Designing a nanobody against a RelE family toxin

How can a binder cover exposed aromatic and aliphatic side chains while also accommodating the charged and polar groups around them? That is the problem posed by this site, formed mainly of helix and strand, on a type II toxin-antitoxin system RelE family toxin from Desulfonatronovibrionaceae. The binder is a 125-residue nanobody. All structures and binding effects here are inferred by computation, and none is measured.

Target sequence: MSLASWKIRFDRHAKKELLSLDRQGQADIWSYLLNRIAPAEDPRIYGDPLRKDLAGFWKYRVGSYRIIVEIRDQELVVLVVRVGNRKNVYGGH

Starting nanobody: DVQLVESGGGLVQPGGSLRLSCAASGRTISNDAMGWFRQAPGKAREFVVAIARKGAILDAVSLEGRFTISRDNAKNTVYLQINSLRPEDTAVYYCASNPGSDYMNFLDESDYAYWGQGTLVTVSS

Co-folded model of the target and the binder:
Amino acid sequence: MSLASWKIRFDRHAKKELLSLDRQGQADIWSYLLNRIAPAEDPRIYGDPLRKDLAGFWKYRVGSYRIIVEIRDQELVVLVVRVGNRKNVYGGH
Amino acid sequence: DVQLVESGGGLVQPGGSLRLSCAASGRTISNDAMGWFRQAPGKAREFVVAIARKGAILDAVSLEGRFTISRDNAKNTVYLQINSLRPEDTAVYYCASNPGSDYMNFLDESDYAYWGQGTLVTVSS
Repeated sequence: MSLASWKIRFDRHAKKELLSLDRQGQADIWSYLLNRIAPAEDPRIYGDPLRKDLAGFWKYRVGSYRIIVEIRDQELVVLVVRVGNRKNVYGGH
Repeated sequence: DVQLVESGGGLVQPGGSLRLSCAASGRTISNDAMGWFRQAPGKAREFVVAIARKGAILDAVSLEGRFTISRDNAKNTVYLQINSLRPEDTAVYYCASNPGSDYMNFLDESDYAYWGQGTLVTVSS
């Protein structure tokens, strides 16, 4: 079992958004974060950087869902700040 | 018969550290997702930290990285290291496991199949 490089951390709003999704969506997002992102050498390679008001943040795509994160290199943390379908994630941030 | 038994709780001063243990019997937990939850007096039980089957760790912003889970498969045991203890960390701490699925919500109590009886941590004010 390899040691994961990145810890996944949820802020309070993203936790609420994740729990509001159906069970399959929650499971798909968790699998993506814990199996693709957490063990990555550089989690940025799987995402797109955001611009303007969201500069410094990154977006991941999981099916119809989007995950917005801040990547904190010094703590080795991927901080999840938004989770939702593509309509809700863009409209609410 | 599957049992999880937490130990290591007790009275500790603010700023101190404590390591809780969760020893499993009745099944091997090396491939389980494992989580720690806590319940303070008068509050709902809340998620603390988890380790996925493949080793990825999940925690919460509100706990400021003070809580670390680790696994010792040779002892069939998981640990919770608690650093920089504060009075608000006073709670009963529970160990929980989910055997056999990569697809679960680690924050949701209902996704964990086995639970310990809990161990009390008291942080003096």

Numbering runs sequentially along each chain, without an antibody scheme. Every change is in the binder, and each variant is made from and compared with the best design so far.

1. What does K54Y+Y103F do? K54 in CDR2 grazes target N35, while Y103 in CDR3 rests against target A27 and S31. Result: predicted binding is greatly reduced, and no reliable pose emerges. One change trades a charge for a ring and the other removes a hydroxyl, but their effects cannot be separated.

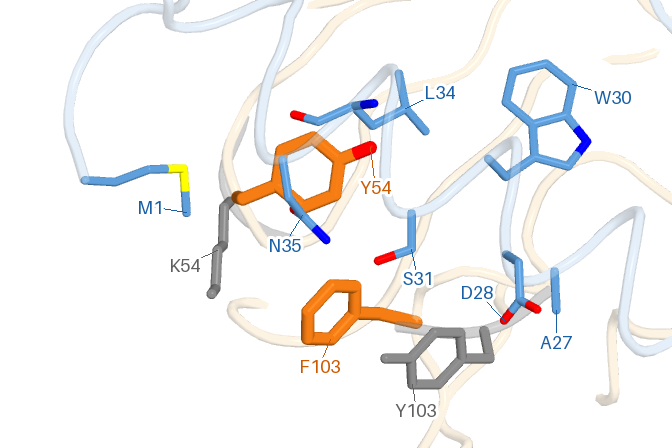
K54Y+Y103F overlaid on the earlier pose near target A27, S31 and N35, with old side chains gray, new ones orange and target residues blue. These views use one predicted model apiece and draw its polar contacts as dashes; the text goes by what most predictions agree on, which may be fewer bonds.

2. D111 in CDR3 forms a salt bridge with target R23. How does D111Y fare? Result: predicted binding is essentially unchanged, and D111 stays. The tyrosine finds no lasting contact. The bridge seems dispensable, perhaps because binder D108 also pairs with R23.

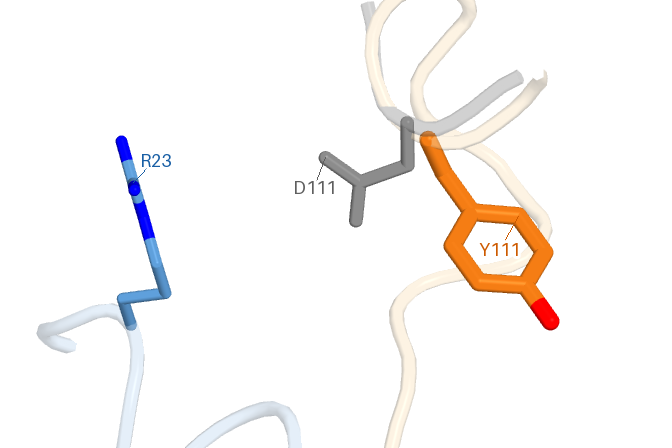
D111Y beside target R23.

3. D59 in CDR2 packs against and forms salt bridges with target K7 and R9, and its backbone hydrogen-bonds to that of target I8. What follows from D59T? Result: predicted affinity falls sharply, with no dependable pose. Threonine is neutral and branched, so it probably cannot stand in for a carboxylate between two positive side chains.

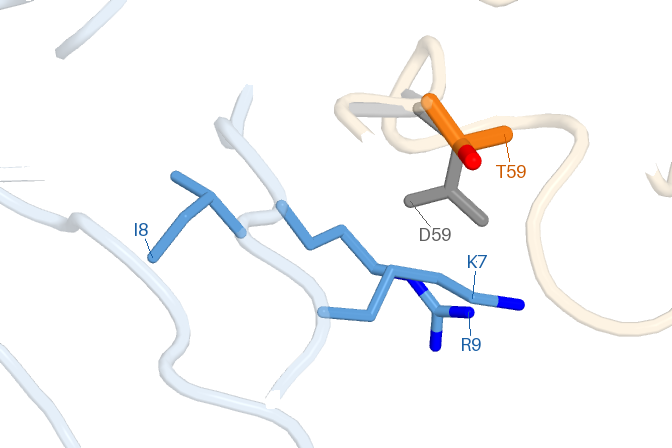
D59T overlaid on the earlier pose, with target K7, I8 and R9.

4. What about D102N, where a CDR3 aspartate only brushes target N35? Result: the variant ranks about the same and is not kept. N102 makes no steady contact, and nearby packing shifts, with binder A52 and L58 replacing A56 against target L34. The charge at 102 appears to matter little here.

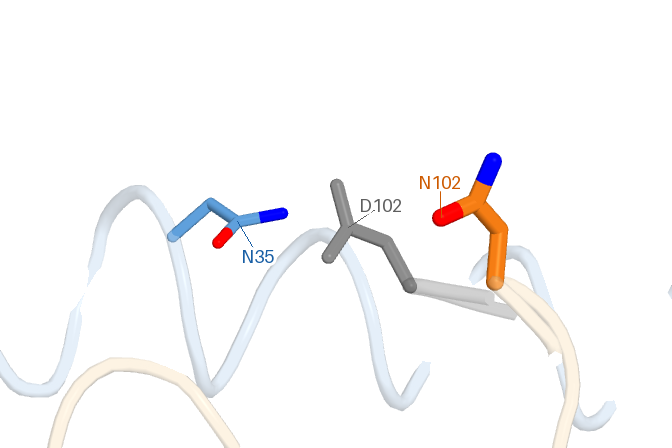
D102N near target N35.

5. How does the calculation respond to D59K, which reverses the charge that pairs with target K7 and R9? Result: it is strongly disfavored, and the binder cannot be placed with confidence. Repulsion is plausible, though the threonine variant suggests that losing the acid is already costly.

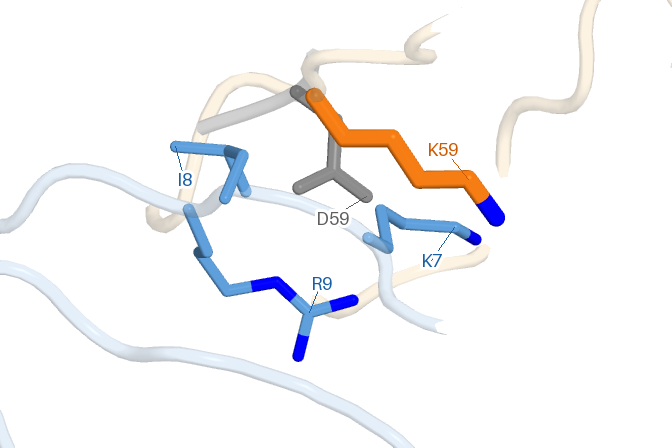
D59K on the earlier pose, facing target K7, I8 and R9.

6. N105 in CDR3 hydrogen-bonds to target Q26 and W30 and packs on the latter, while D111 pairs with target R23. What does N105D+D111Q bring? Result: the pair ranks far lower and yields no trustworthy pose. Since D111 tolerated tyrosine, suspicion falls on N105D, which replaces an amide able to donate hydrogen bonds with a charge. Neither change is tested alone, however.

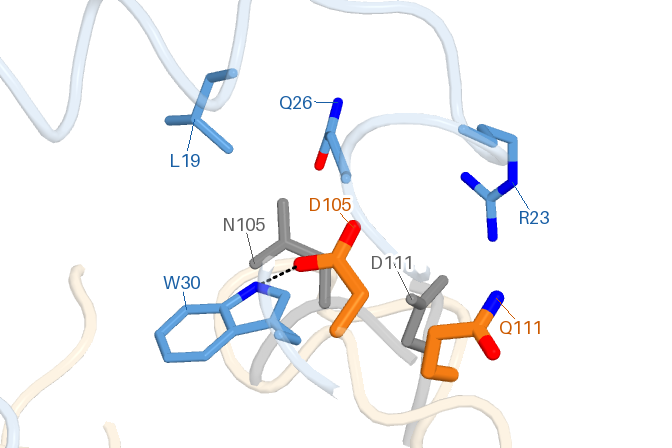
N105D+D111Q with target R23, Q26 and W30.

7. Neither R53 nor G55 in CDR2 touches the target steadily. What happens with R53M+G55W? Result: predicted binding is much reduced, and the pose is uncertain. The contacts offer no explanation. Tryptophan may crowd a turn that needs glycine, or the arginine may support the loop.

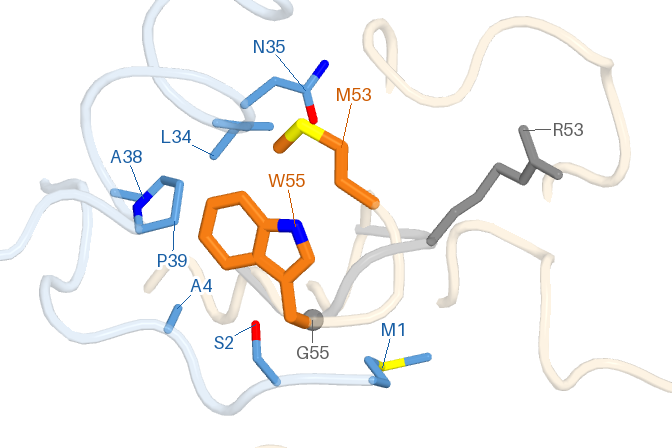
R53M+G55W overlaid on the earlier pose, near target L34, N35 and A38.

8. In CDR3, F106 lies against target W30 and L34, and L107 against target K15 and W30. How does F106Y+L107F compare? Result: predicted binding is improved, and this becomes the best design so far. Y106 retains both partners, while F107 adds target F10 and L18. Binder L58 loses F10, and Y103 loses target S31. The larger ring at 107 plausibly fills a hydrophobic hollow better, although the credit belongs to the pair.

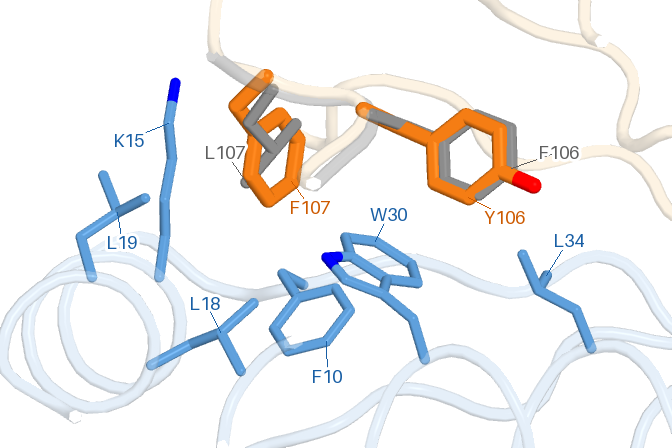
F106Y+L107F among target F10, K15, L18, W30 and L34.

9. I57 in CDR2 packs on target K7 and makes a backbone hydrogen bond with target I8. What is the effect of I57W? Result: predicted affinity falls. W57 keeps both contacts, and binder Y103 gains hydrogen bonds to target Q24 and D28. However, binder A56 and D59 lose their packing on target L34 and K7, respectively, so the bulky ring may unsettle its neighbors.

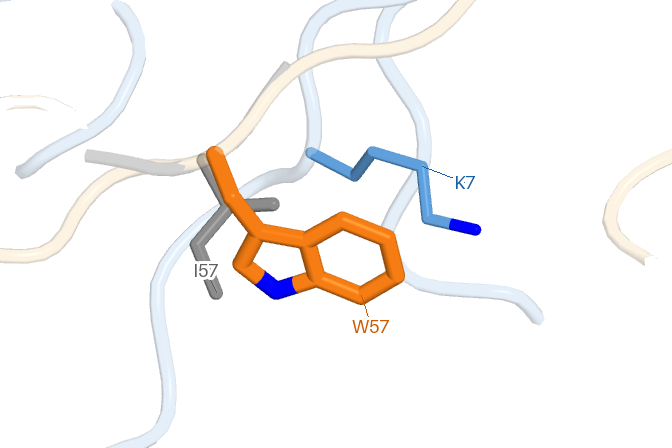
I57W against target K7.

10. With Y106 and F107 in place, D59 still bridges target K7 and R9. How does D59K do in this setting? Result: it ranks far lower, again without a reliable pose. The added CDR3 packing apparently cannot offset a positive charge facing this basic strand.

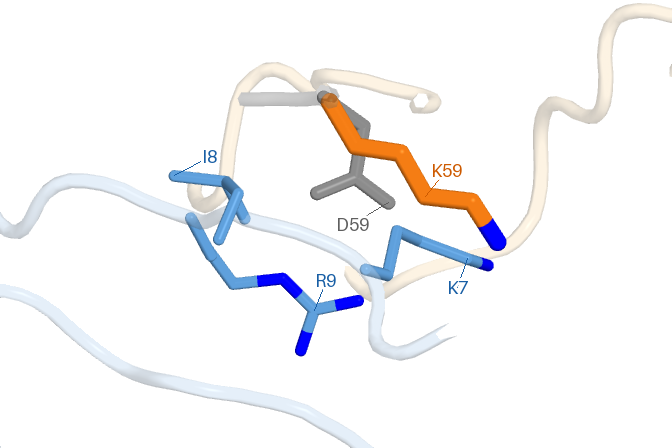
D59K overlaid on the earlier pose beside target K7, I8 and R9.

11. What comes of I57M+N105W? I57 lies along target K7 and I8, and N105 hydrogen-bonds to target Q26. Result: the calculation strongly disfavors the pair. M57 preserves the old contacts. W105 gives up the Q26 hydrogen bond for one to the backbone of target R23, and packs on R23, Q26 and A27. Position 105 may prefer a small neutral amide, which would also fit variant 6, but methionine could share the blame.

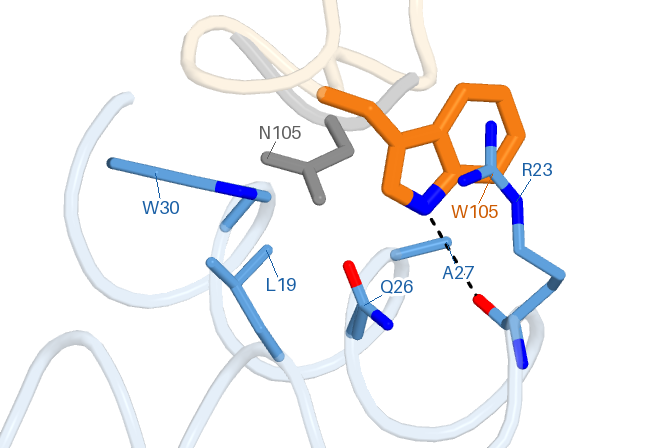
N105W with target R23, Q26, A27 and W30.

12. I57 contacts target K7 and I8, while Y106 covers target W30 and L34. Where does I57Y+Y106L rank? Result: far lower, with no convincing pose. Leucine lacks the flat face that phenylalanine and tyrosine can offer W30, but the added bulk at 57 may also contribute.

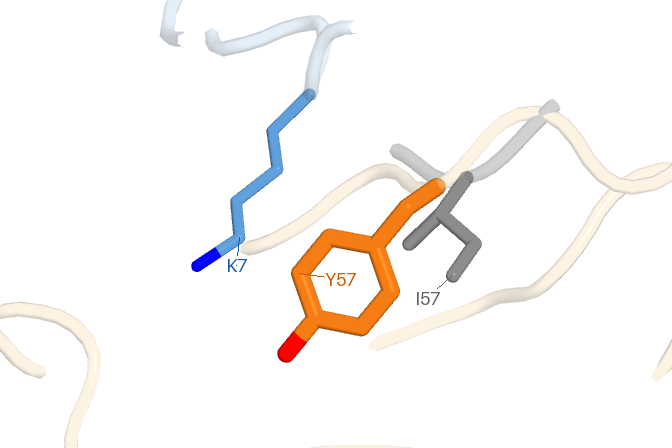
I57Y next to target K7.

13. What about I57Y+F107W, which replaces the isoleucine on target K7 and the ring among target F10, K15, L18 and W30? Result: predicted binding is reduced. Both new residues keep the old contacts, W107 also reaches target L19, and binder Y103 bonds to target Q24 and D28. Yet binder D59 loses its packing and salt bridge with K7. As with I57W, a ring at 57 may disturb the strand contacts, though F107W is not isolated.

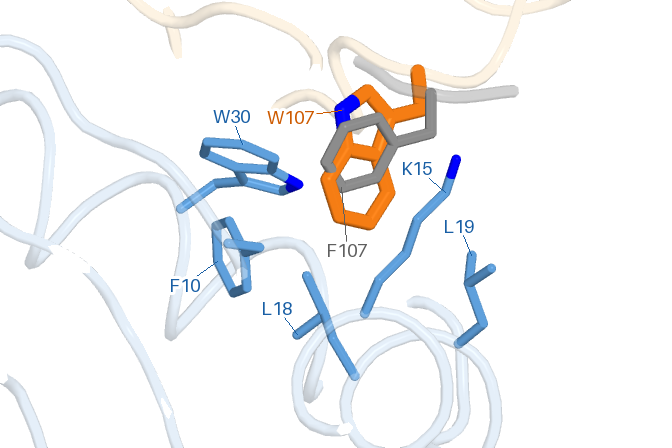
F107W among target F10, K15, L18, L19 and W30.

14. L58 in CDR2 packs against target I8, W30 and L34. What does removing its side chain with L58G do? Result: predicted affinity rises greatly, making this the best design so far. G58 hardly reaches those residues, and binder D59 stops packing on target K7. Binder Y103 now packs on target D28 and hydrogen-bonds to it and to the Q24 backbone. Similar bonds appear in lower-ranking variants, so they do not fully explain the gain. Glycine may relieve crowding or let the loop settle more comfortably.

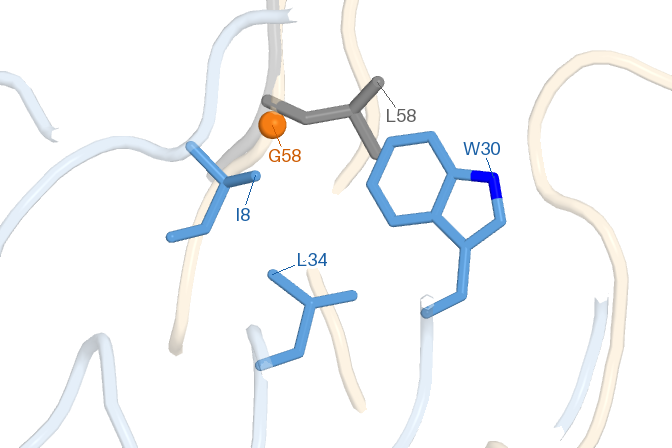
L58G facing target I8, W30 and L34.

15. Y103 now packs on target A27 and D28 and hydrogen-bonds to D28 and the Q24 backbone. How does Y103N fare? Result: it ranks lower. N103 bonds to Q24 and D28 and touches A27, but no longer packs on D28. Binder D59 gains contacts along the target strand. The tyrosine ring probably supplies surface that a short amide cannot.

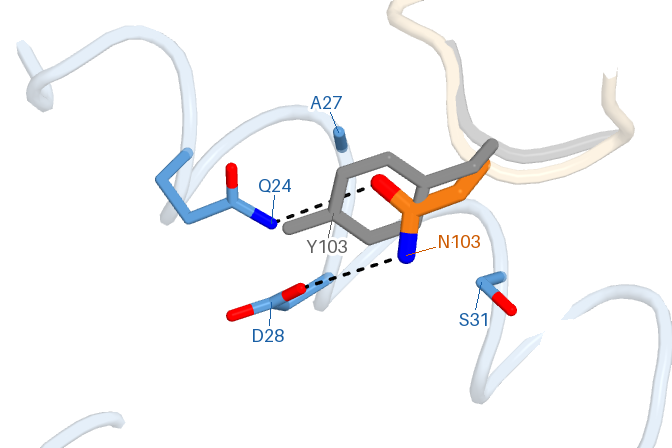
Y103N with target Q24, A27, D28 and S31.

16. D102 still just skims target N35. What does D102Q do? Result: predicted binding is sharply reduced. Q102 also skims N35. Binder A52 loses target L34, while binder D59 and V61 gain backbone bonds to target F10. These shifts do not clearly account for the drop. Asparagine was tolerated in the starting design, so length may matter more than charge, though the backgrounds differ.

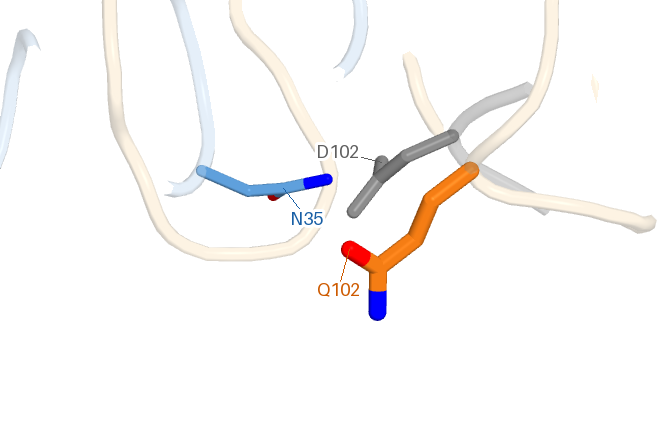
D102Q near target N35.

The best design overall is variant 14, carrying L58G+F106Y+L107F. It ranks far higher than the start, and its interface is predicted with confidence.

Final nanobody: DVQLVESGGGLVQPGGSLRLSCAASGRTISNDAMGWFRQAPGKAREFVVAIARKGAIGDAVSLEGRFTISRDNAKNTVYLQINSLRPEDTAVYYCASNPGSDYMNYFDESDYAYWGQGTLVTVSS

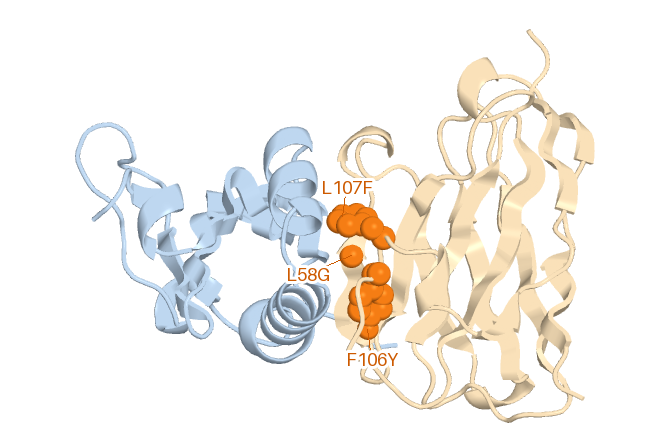
The final complex, with the target pale blue, the binder pale orange and side chains that differ from the start as orange spheres.

What does this target want from a binder? Along its strand, the predictions favor backbone pairing of binder I57 and D59 with target I8, an aspartate at 59 for target R9, and glycine over leucine at 58. Framework V61 covers target R9, F10 and D11, while binder A52 and A56 touch target L34.

Around target W30, they favor the aromatic pair Y106 and F107, which also reaches target F10, K15, L18 and L34. Binder N105 offers a small amide to target Q26 and W30, and Y103 brings a ring and hydrogen bonding to target Q24, A27 and D28. Binder D108 and D111 pair with target R23, although D111 appears replaceable.

The predictions argue against threonine or lysine at 59, tryptophan at 57, asparagine at 103 and glutamine at 102. Changes at 53 to 55 and at 105, leucine at 106 and tryptophan at 107 rank lower too, but only as parts of pairs. Extra contacts alone are a poor guide here, since the largest predicted gain comes from removing a side chain.